# Fitting a minibinder to ribosomal protein uL10

The surface this binder covers is largely nonpolar, formed by helices of the target with neighbouring strands and loops. The target is large ribosomal subunit protein uL10 from the Terrabacteria group, possibly just one domain of it.

Target sequence: MPITRARKAELIESYKEMIETSQAVVLARYTGISVQEMESLRRSLREAGARIVVAKKTLMKRALQETNRPIPEDAFDGPIGFVFLGEDIGAGAKALKDFVKEIGKERFALTGGILGDTILDEAGATALADLPTKDVMRAMLISAITAPMTSILGLISAPHRDLVGVLQARIDKEGGEGEAQAA

Starting binder, 65 residues: HGLSPEEIRERLIEIIDAELERQVRRMYARKMRAVGDDDEETRRKLRTAERIAIIVLKMMNRSLL

Predicted structure:
Amino acid sequence: MPITRARKAELIESYKEMIETSQAVVLARYTGISVQEMESLRRSLREAGARIVVAKKTLMKRALQETNRPIPEDAFDGPIGFVFLGEDIGAGAKALKDFVKEIGKERFALTGGILGDTILDEAGATALADLPTKDVMRAMLISAITAPMTSILGLISAPHRDLVGVLQARIDKEGGEGEAQAA
Amino acid sequence: HGLSPEEIRERLIEIIDAELERQVRRMYARKMRAVGDDDEETRRKLRTAERIAIIVLKMMNRSLL
């Protein structure tokens, strides 16, 4: 029932790692969710590279403070689950949106979120589901690097070798890590 | 020489950020055209999603440099 001081410290460190390895955190209020419904949600989130954690609010707030993240105080009302979204933020958010639609907003509702240093309200957290997929976002980034090459070349006053090396390394890094198409 | 390496990096981030914003706005403009004029809730949600997508892509851009 009561958790020890040592166990609290273990949980806080675990939550800090989850915060630091996630791209976003979504907060959801839940009421009367069955074991089967929760397992279905966990499965959908896992497929999207996300996970849901039911944690004591004070421990999660401590972990957020210790990782220098903002705390969306308005979103902490009631029984709250914390959803950690991976690299494909949109896929995880879509899984949550689909679950809300199936279960009903009365029983499972997004209350807010954290995106980097930005606090999201309910509308912002819901809007994450409309983000492009990870692959599309990576493709957009690569395209945005290559598209303004004339502007970039006009900017150059540094040695030709240094600038070309920086741009090439960036293109190689993006293309190699998530290879789906040429850059 | 005109610019320091740090100044070049910031100028590159700015140029890429502008292109990312342009591409995102184009993508969401296409999505907006598929939504009826009378569906204000969906249109509002898409405008919010557009802003958030720009934030995420700019975060990705900055982390690469």
């Amino acid at each position: 029932m009561p958790i020890t001081r040592a166990r609290k410290a273990e949980l806080i460190e675990s939550y800090k790692e989850m915060i630091e390895t996630s791209q976003a955190v979504v907060l959801a209020r839940y009421t009367g969710i069955s074991v089967q419904e929760m397992e279905s949600l966990r499965r959908s989130l896992r497929e999207a590279g996300a996970r849901i954690v039911v944690a004591k609010k004070t421990l999660m707030k401590r972990a957020l403070q210790e990782t220098n993240r903002p705390i969306p105080e308005d979103a902490f009302d009631g029984p709250i689950g914390f959803v950690f979204l991976g690299e494909d933020i949109g896929a995880g958010a879509k899984a949550l949106k689909d679950f809300v639609k199936e279960i009903g907003k009365e029983r499972f509702a997004l209350t807010g979120g954290i995106l980097g240093d930005t606090i999201l309200d309910e509308a912002g957290a819901t809007a994450l589901a409309d983000l492009p997929t990870k692959d599309v976002m990576r493709a957009m980034l690569i395209s945005a690097i290559t598209a303004p090459m004339t502007s970039i070349l006009g900017l150059i006053s540094a040695p030709h070798r240094d600038l070309v090396g920086v741009l090439q390394a960036r293109i190689d890094k993006e293309g190699g890590e998530g290879e789906a198409q040429a850059a | 020489h005109g610019l320091s390496p740090e100044e070049i990096r910031e100028r590159l981030i700015e140029i890429i950020d502008a292109e990312l914003e342009r591409q995102v706005r184009r993508m969401y403009a296409r999505k907006m055209r598929a939504v009826g004029d009378d569906d204000e809730e969906t249109r509002r949600k898409l405008r919010t999603a557009e802003r958030i997508a720009i934030i995420v892509l700019k975060m990705m851009n900055r982390s690469l440099l």

The binder's first helix lies along the target from Met140 to Leu155, while its second reaches across Ile89, Leu115 and the stretch from Ala123 to Leu141. Each trial makes substitutions in the parent, the best binder so far, and is compared with it. All structures and binding outcomes here are computed predictions, not experimental measurements.

## Ile8Val/Leu20Lys/Val24Ile/Tyr28Phe

What do Ile8Val/Leu20Lys/Val24Ile/Tyr28Phe do to the first helix's fit? The design ranks far worse, and no reliable bound structure emerges. In the parent, binder Leu20 rests on target Leu141 and Ala144, and binder Val24 on target Met140; the other two positions only graze the target. Burying lysine's charge is a plausible culprit, though it is not tested alone.

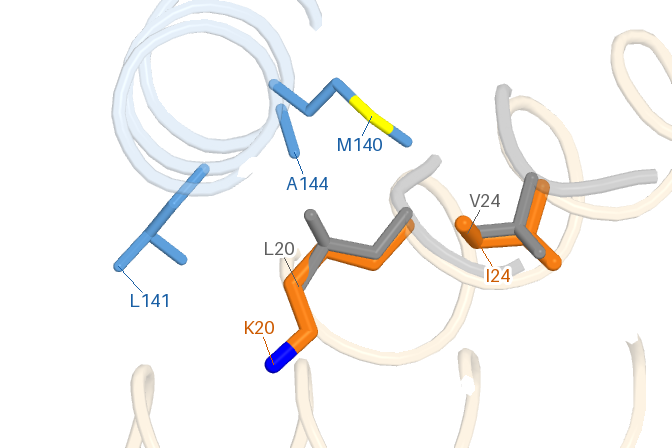
Leu20Lys/Val24Ile near target Met140, Leu141 and Ala144, with old side chains gray, new ones orange and target residues blue. Dashes in these pictures mark polar contacts in a single prediction; some don't hold up in repeat predictions, and the text doesn't count them.

## Val56Phe/Leu57Phe

How does the second helix take Val56Phe/Leu57Phe? Predicted affinity falls. Binder Phe56 meets the same target residues as valine: Ile89, Leu115, Leu131 and Met137. Binder Phe57 keeps target Met137 and Met140 and adds Pro132. The rings may crowd a site that smaller side chains already fill.

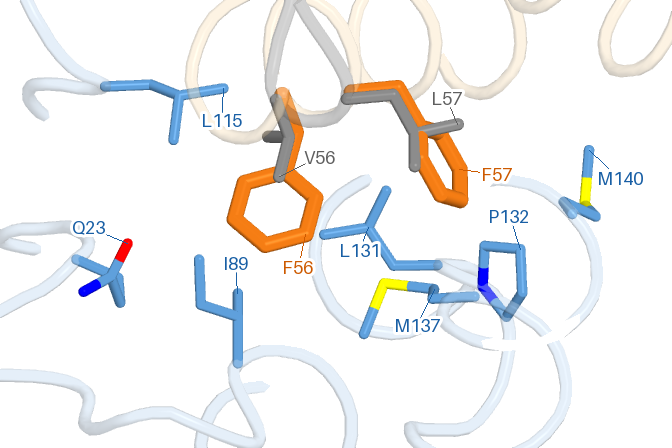
Val56Phe/Leu57Phe beside target Ile89, Leu115, Leu131, Pro132, Met137 and Met140.

## Glu19Phe

What follows when Glu19Phe trades a charge for a ring? Predicted binding is weaker. The phenylalanine keeps glutamate's contacts with target Ala144 and Ala147 and reaches Ser143, but binder Gln23 loses its hydrogen bond to that serine. The ring may be displacing a useful polar interaction.

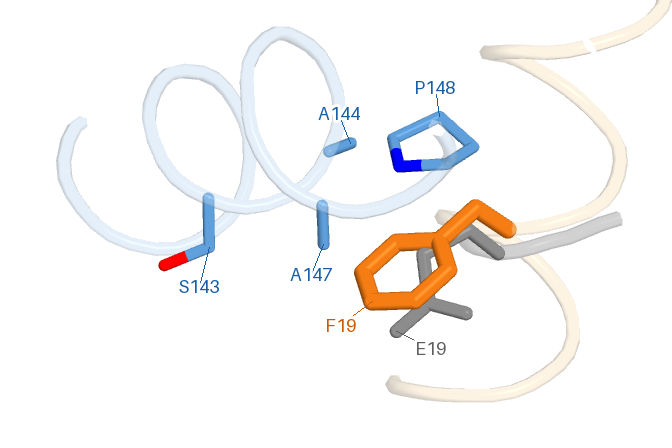
Glu19Phe beside target Ser143, Ala144, Ala147 and Pro148.

## Glu14Ala/Ile52Val

What comes of shortening side chains with Glu14Ala/Ile52Val? The design ranks better and becomes the parent. Binder position 14 makes no lasting contact in either form, and Val52 sits on target Gly124 and Leu128 as isoleucine did. The first helix gains contacts with target Ala144, Leu155 and His160. Alanine may steady that helix, but neither substitution can be credited alone.

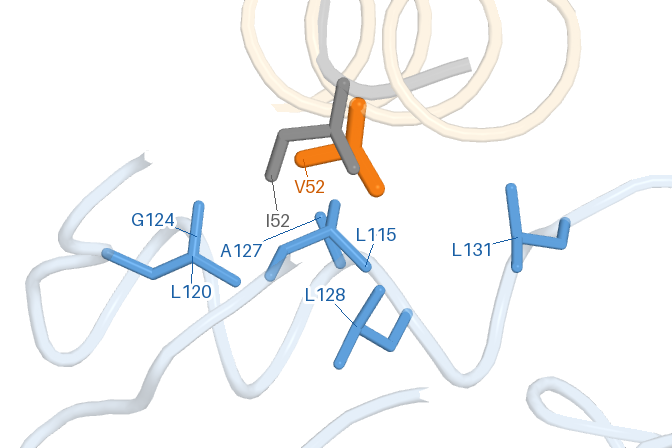
Ile52Val among target Leu115, Gly124, Ala127 and Leu128.

## Ala53Leu

How does the larger side chain of Ala53Leu fare? Predicted affinity rises, and this design becomes the parent. Alanine only brushes target Leu131, Pro132 and Met137, whereas leucine settles against them. It probably fills a nonpolar gap, outweighing some contacts lost elsewhere.

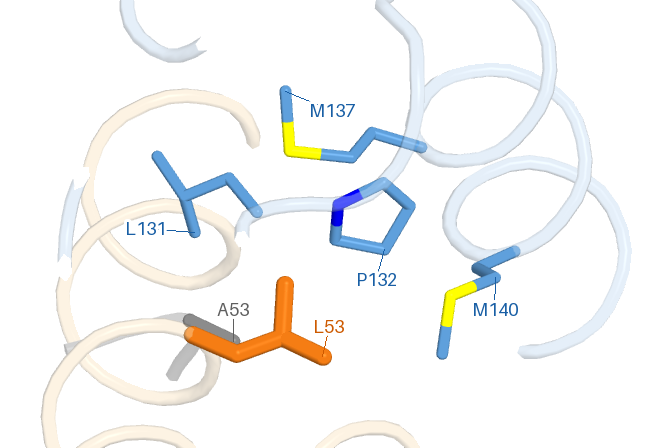
Ala53Leu beside target Leu131, Pro132, Met137 and Met140.

## Val52Leu

What does Val52Leu do to the ranking? It hardly moves, so valine stays. Leucine adds target Leu115 and Ala127 to Gly124 and Leu128, while binder Thr48 loses target Ala123. There seems to be room here for either side chain.

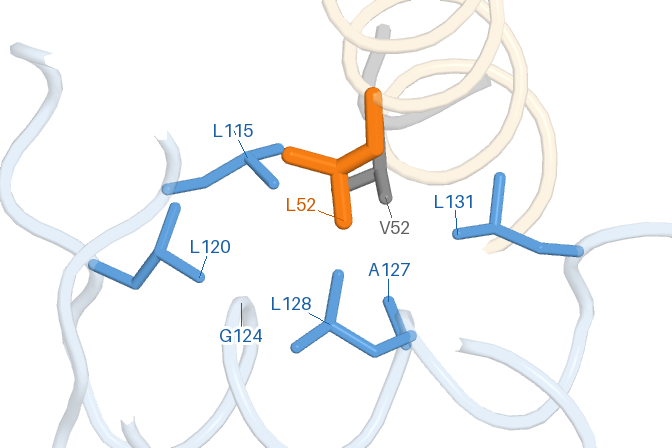
Val52Leu among target Leu115, Gly124, Ala127 and Leu128.

## Ala49Val

And Ala49Val, one turn earlier? Predicted binding is essentially unchanged, and the parent stands. Valine lies against target Ala127 and Asp130, which alanine scarcely reaches, but binder Val56 loses target Leu131. The gain and loss may offset each other.

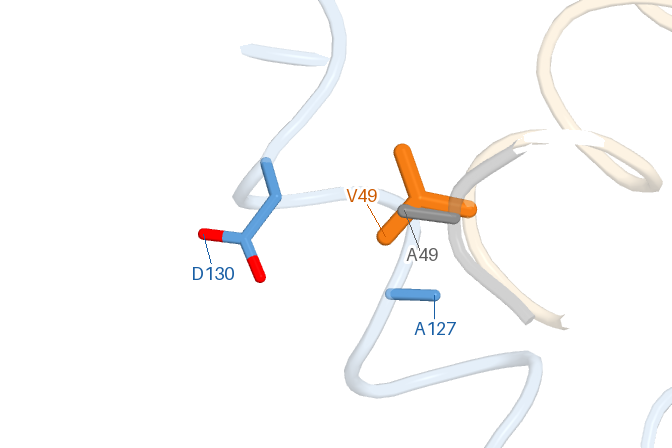
Ala49Val beside target Ala127 and Asp130.

## Glu19Gln/Leu64Val

Where do Glu19Gln/Leu64Val leave the design? It ranks about level with the parent, which is kept. Binder Gln19 retains target Ala144 and Ala147 and adds Pro148, while the shorter Val64 nearly lets go of target Leu141. Position 19 appears not to need a charge.

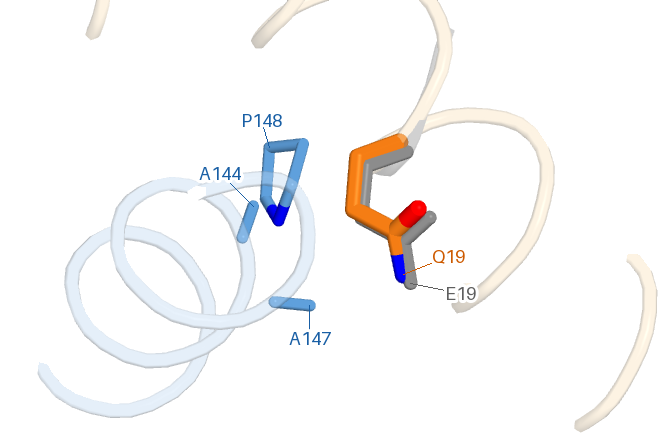
Glu19Gln beside target Ala144, Ala147 and Pro148.

## His1Val/Ile16Trp/Tyr28Lys/Thr48Met

What is the effect of His1Val/Ile16Trp/Tyr28Lys/Thr48Met? Predicted affinity falls sharply. Binder Ile16 rests on target Ala144 and Ile145; tryptophan gives up Ala144 while hydrogen-bonding to the backbone of Ile145. Binder Met48 adds target Gly124 to Ala123, and positions 1 and 28 make no lasting contact. The second helix loses target Ile89, Gly116 and Arg138. The bulky ring may shift the whole binder, although the blame cannot be isolated.

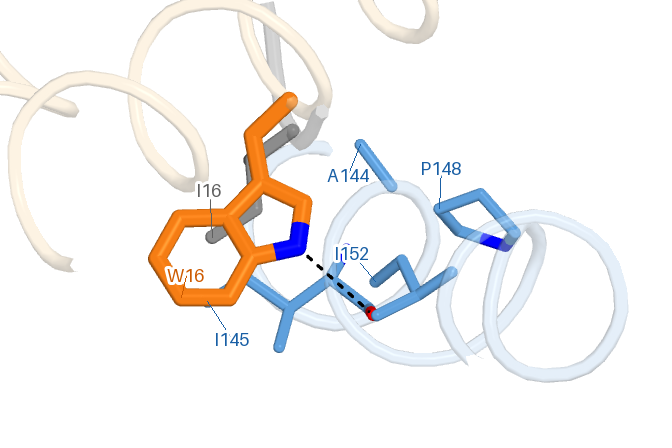
Ile16Trp near target Ala144, Ile145, Pro148 and Ile152, with the old binder overlaid on the new pose.

## Leu12Ile/Ile16Val/Thr48Ile/Val52Leu

How do Leu12Ile/Ile16Val/Thr48Ile/Val52Leu compare? Predicted affinity holds about steady, and none is adopted. Binder Ile12 keeps target Ile152 but loses Leu155, and Val16 keeps target Ala144 and Ile145. Binder position 48 moves from target Ala123 to Ala127, which Leu52 also reaches. Modest aliphatic exchanges seem to be tolerated together.

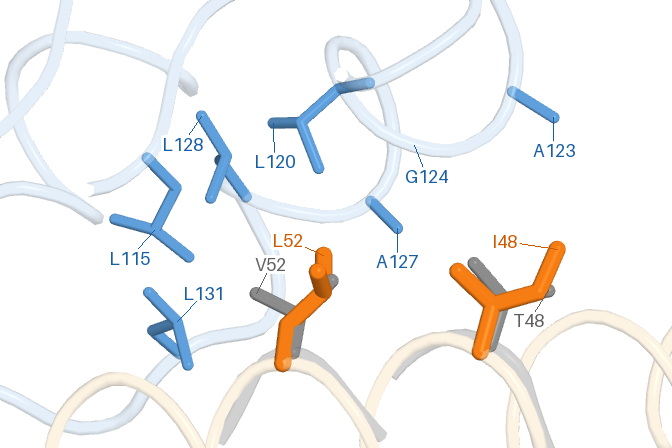
Thr48Ile/Val52Leu near target Ala123, Gly124, Ala127 and Leu128.

## Ile55Glu/Val56Leu

What happens with Ile55Glu/Val56Leu? The design ranks worse. Binder Ile55 touches target Leu115 and Thr118, whereas glutamate keeps only Leu115, placing a charge beside a nonpolar residue. Binder Leu56 has the same partners as valine. The charge, crowding at position 56, or both could be responsible.

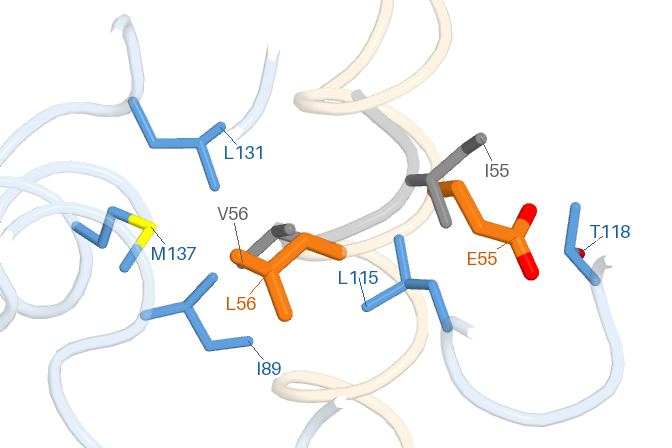
Ile55Glu/Val56Leu beside target Ile89, Leu115, Thr118, Leu131 and Met137.

## Leu20Ile/Ala49Val/Val52Leu/Asn61Leu

What results from combining Leu20Ile/Ala49Val/Val52Leu/Asn61Leu? Predicted binding is stronger, and all four pass into the new parent. Binder Val49 and Leu52 extend the coverage of target Leu115, Ala127 and Asp130. Binder Leu61 replaces a polar amide against target Leu141, a likely better match. Binder Ile20 loosens its hold on target Leu141 and Ala144, while binder Gln23 gains a hydrogen bond to the backbone of target Ser143.

Ala49Val and Val52Leu each made little difference alone, so the gain may come from the other substitutions or from the combination.

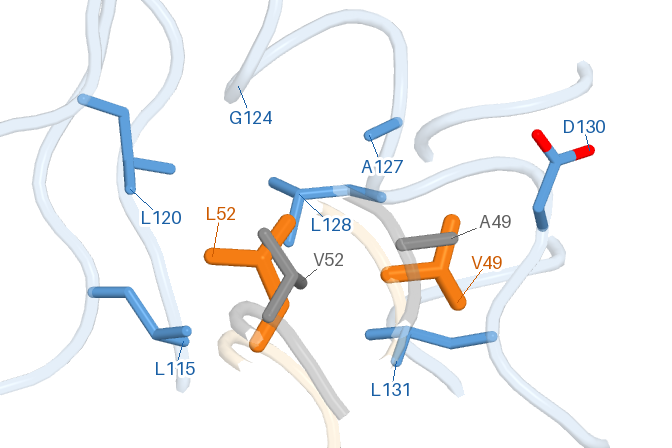
Ala49Val/Val52Leu beside target Leu115, Gly124, Ala127, Leu128 and Asp130.

## Val49Leu/Leu53Gln

What do Val49Leu/Leu53Gln bring? The ranking barely changes, so the parent remains. Binder Leu49 stays on target Ala127 and Asp130, and Gln53 preserves leucine's contacts with target Leu131, Pro132, Met137 and Met140. Filling the space at position 53 may therefore matter more than being strictly nonpolar.

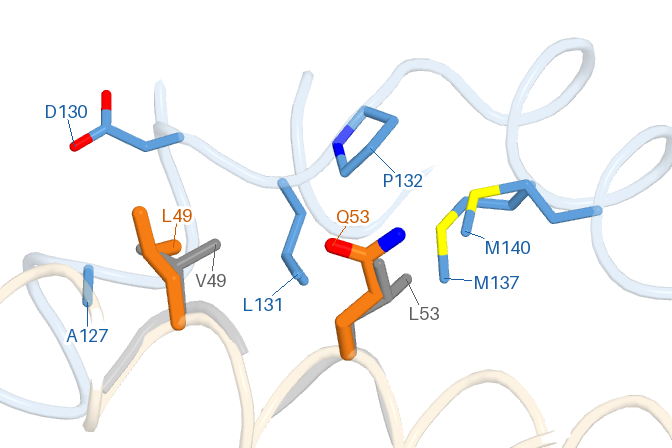
Val49Leu/Leu53Gln beside target Ala127, Asp130, Leu131, Pro132, Met137 and Met140.

## Thr48Val

What if Thr48Val swaps a hydroxyl for a methyl? Predicted affinity is much the same, and threonine stays. Both similarly shaped side chains rest on target Ala127, suggesting that the hydroxyl contributes little.

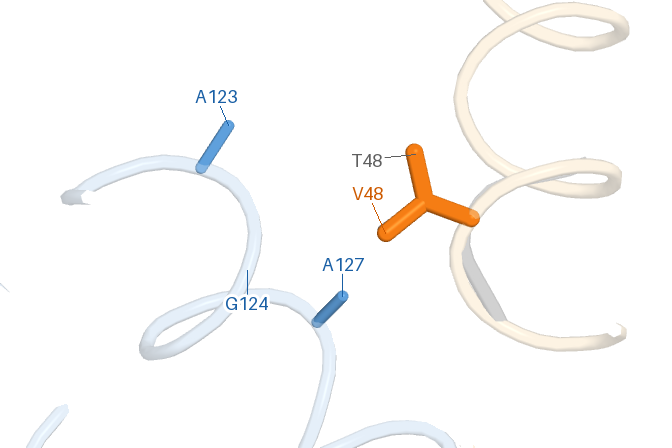
Thr48Val near target Ala123, Gly124 and Ala127.

## Met59Thr

How does the design respond to Met59Thr? It ranks alongside the parent, which is retained. Methionine reaches the target's Gln23, Leu115 and Gly116, while threonine makes no lasting contact. The contacts do not explain why this loss costs so little.

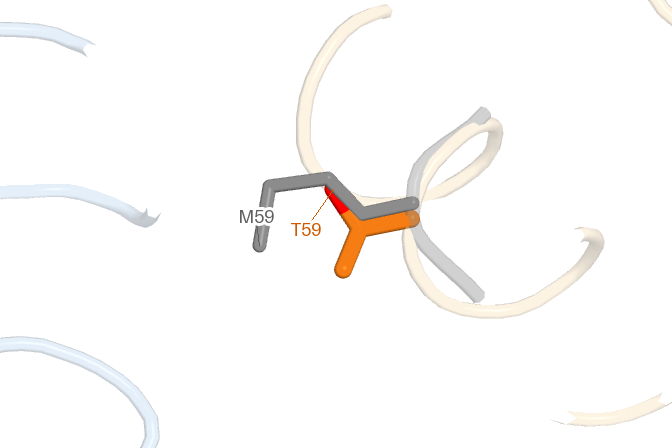
Met59Thr, with the old binder overlaid on the new pose and no target residue close enough to draw.

## What the target wants from a binder

The best design carries Glu14Ala/Leu20Ile/Ala49Val/Ile52Leu/Ala53Leu/Asn61Leu. It ranks far better than the start, and its interface is predicted with confidence.

Final sequence: HGLSPEEIRERLIAIIDAEIERQVRRMYARKMRAVGDDDEETRRKLRTVERLLIIVLKMMLRSLL

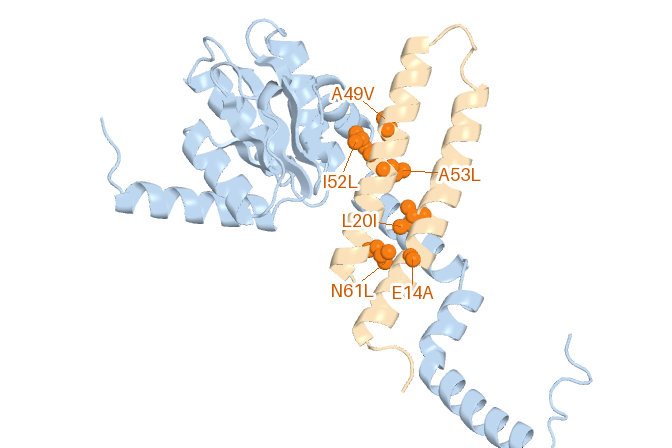
The final complex, with the target pale blue, the binder pale orange and side chains that differ from the start as orange spheres.

The predictions favor medium-sized nonpolar side chains along both binder helices. On the first, Leu12, Ile15 and Ile16 cover the target from Ala144 to Leu155. Beside them, binder position 19 suits glutamate or glutamine, and binder Gln23 hydrogen-bonds to target Ser143.

On the second helix, the clearest lesson is to fill position 53, against target Leu131, Pro132 and Met137, with a side chain of about leucine's size. Binder Leu52, Ile55 and Val56 gather around target Leu115, while Leu57, Met60 and Leu61 cover target Met137, Met140 and Leu141. Binder positions 48, 49, 52 and 59 allow some variety.

The predictions disfavor phenylalanine at binder position 19. Less certainly, since these came with other substitutions, they argue against charges at 20 and 55, aromatic rings at 16 and 57, and the larger replacements for Val56. Extra bulk appears most useful where there is a gap to fill.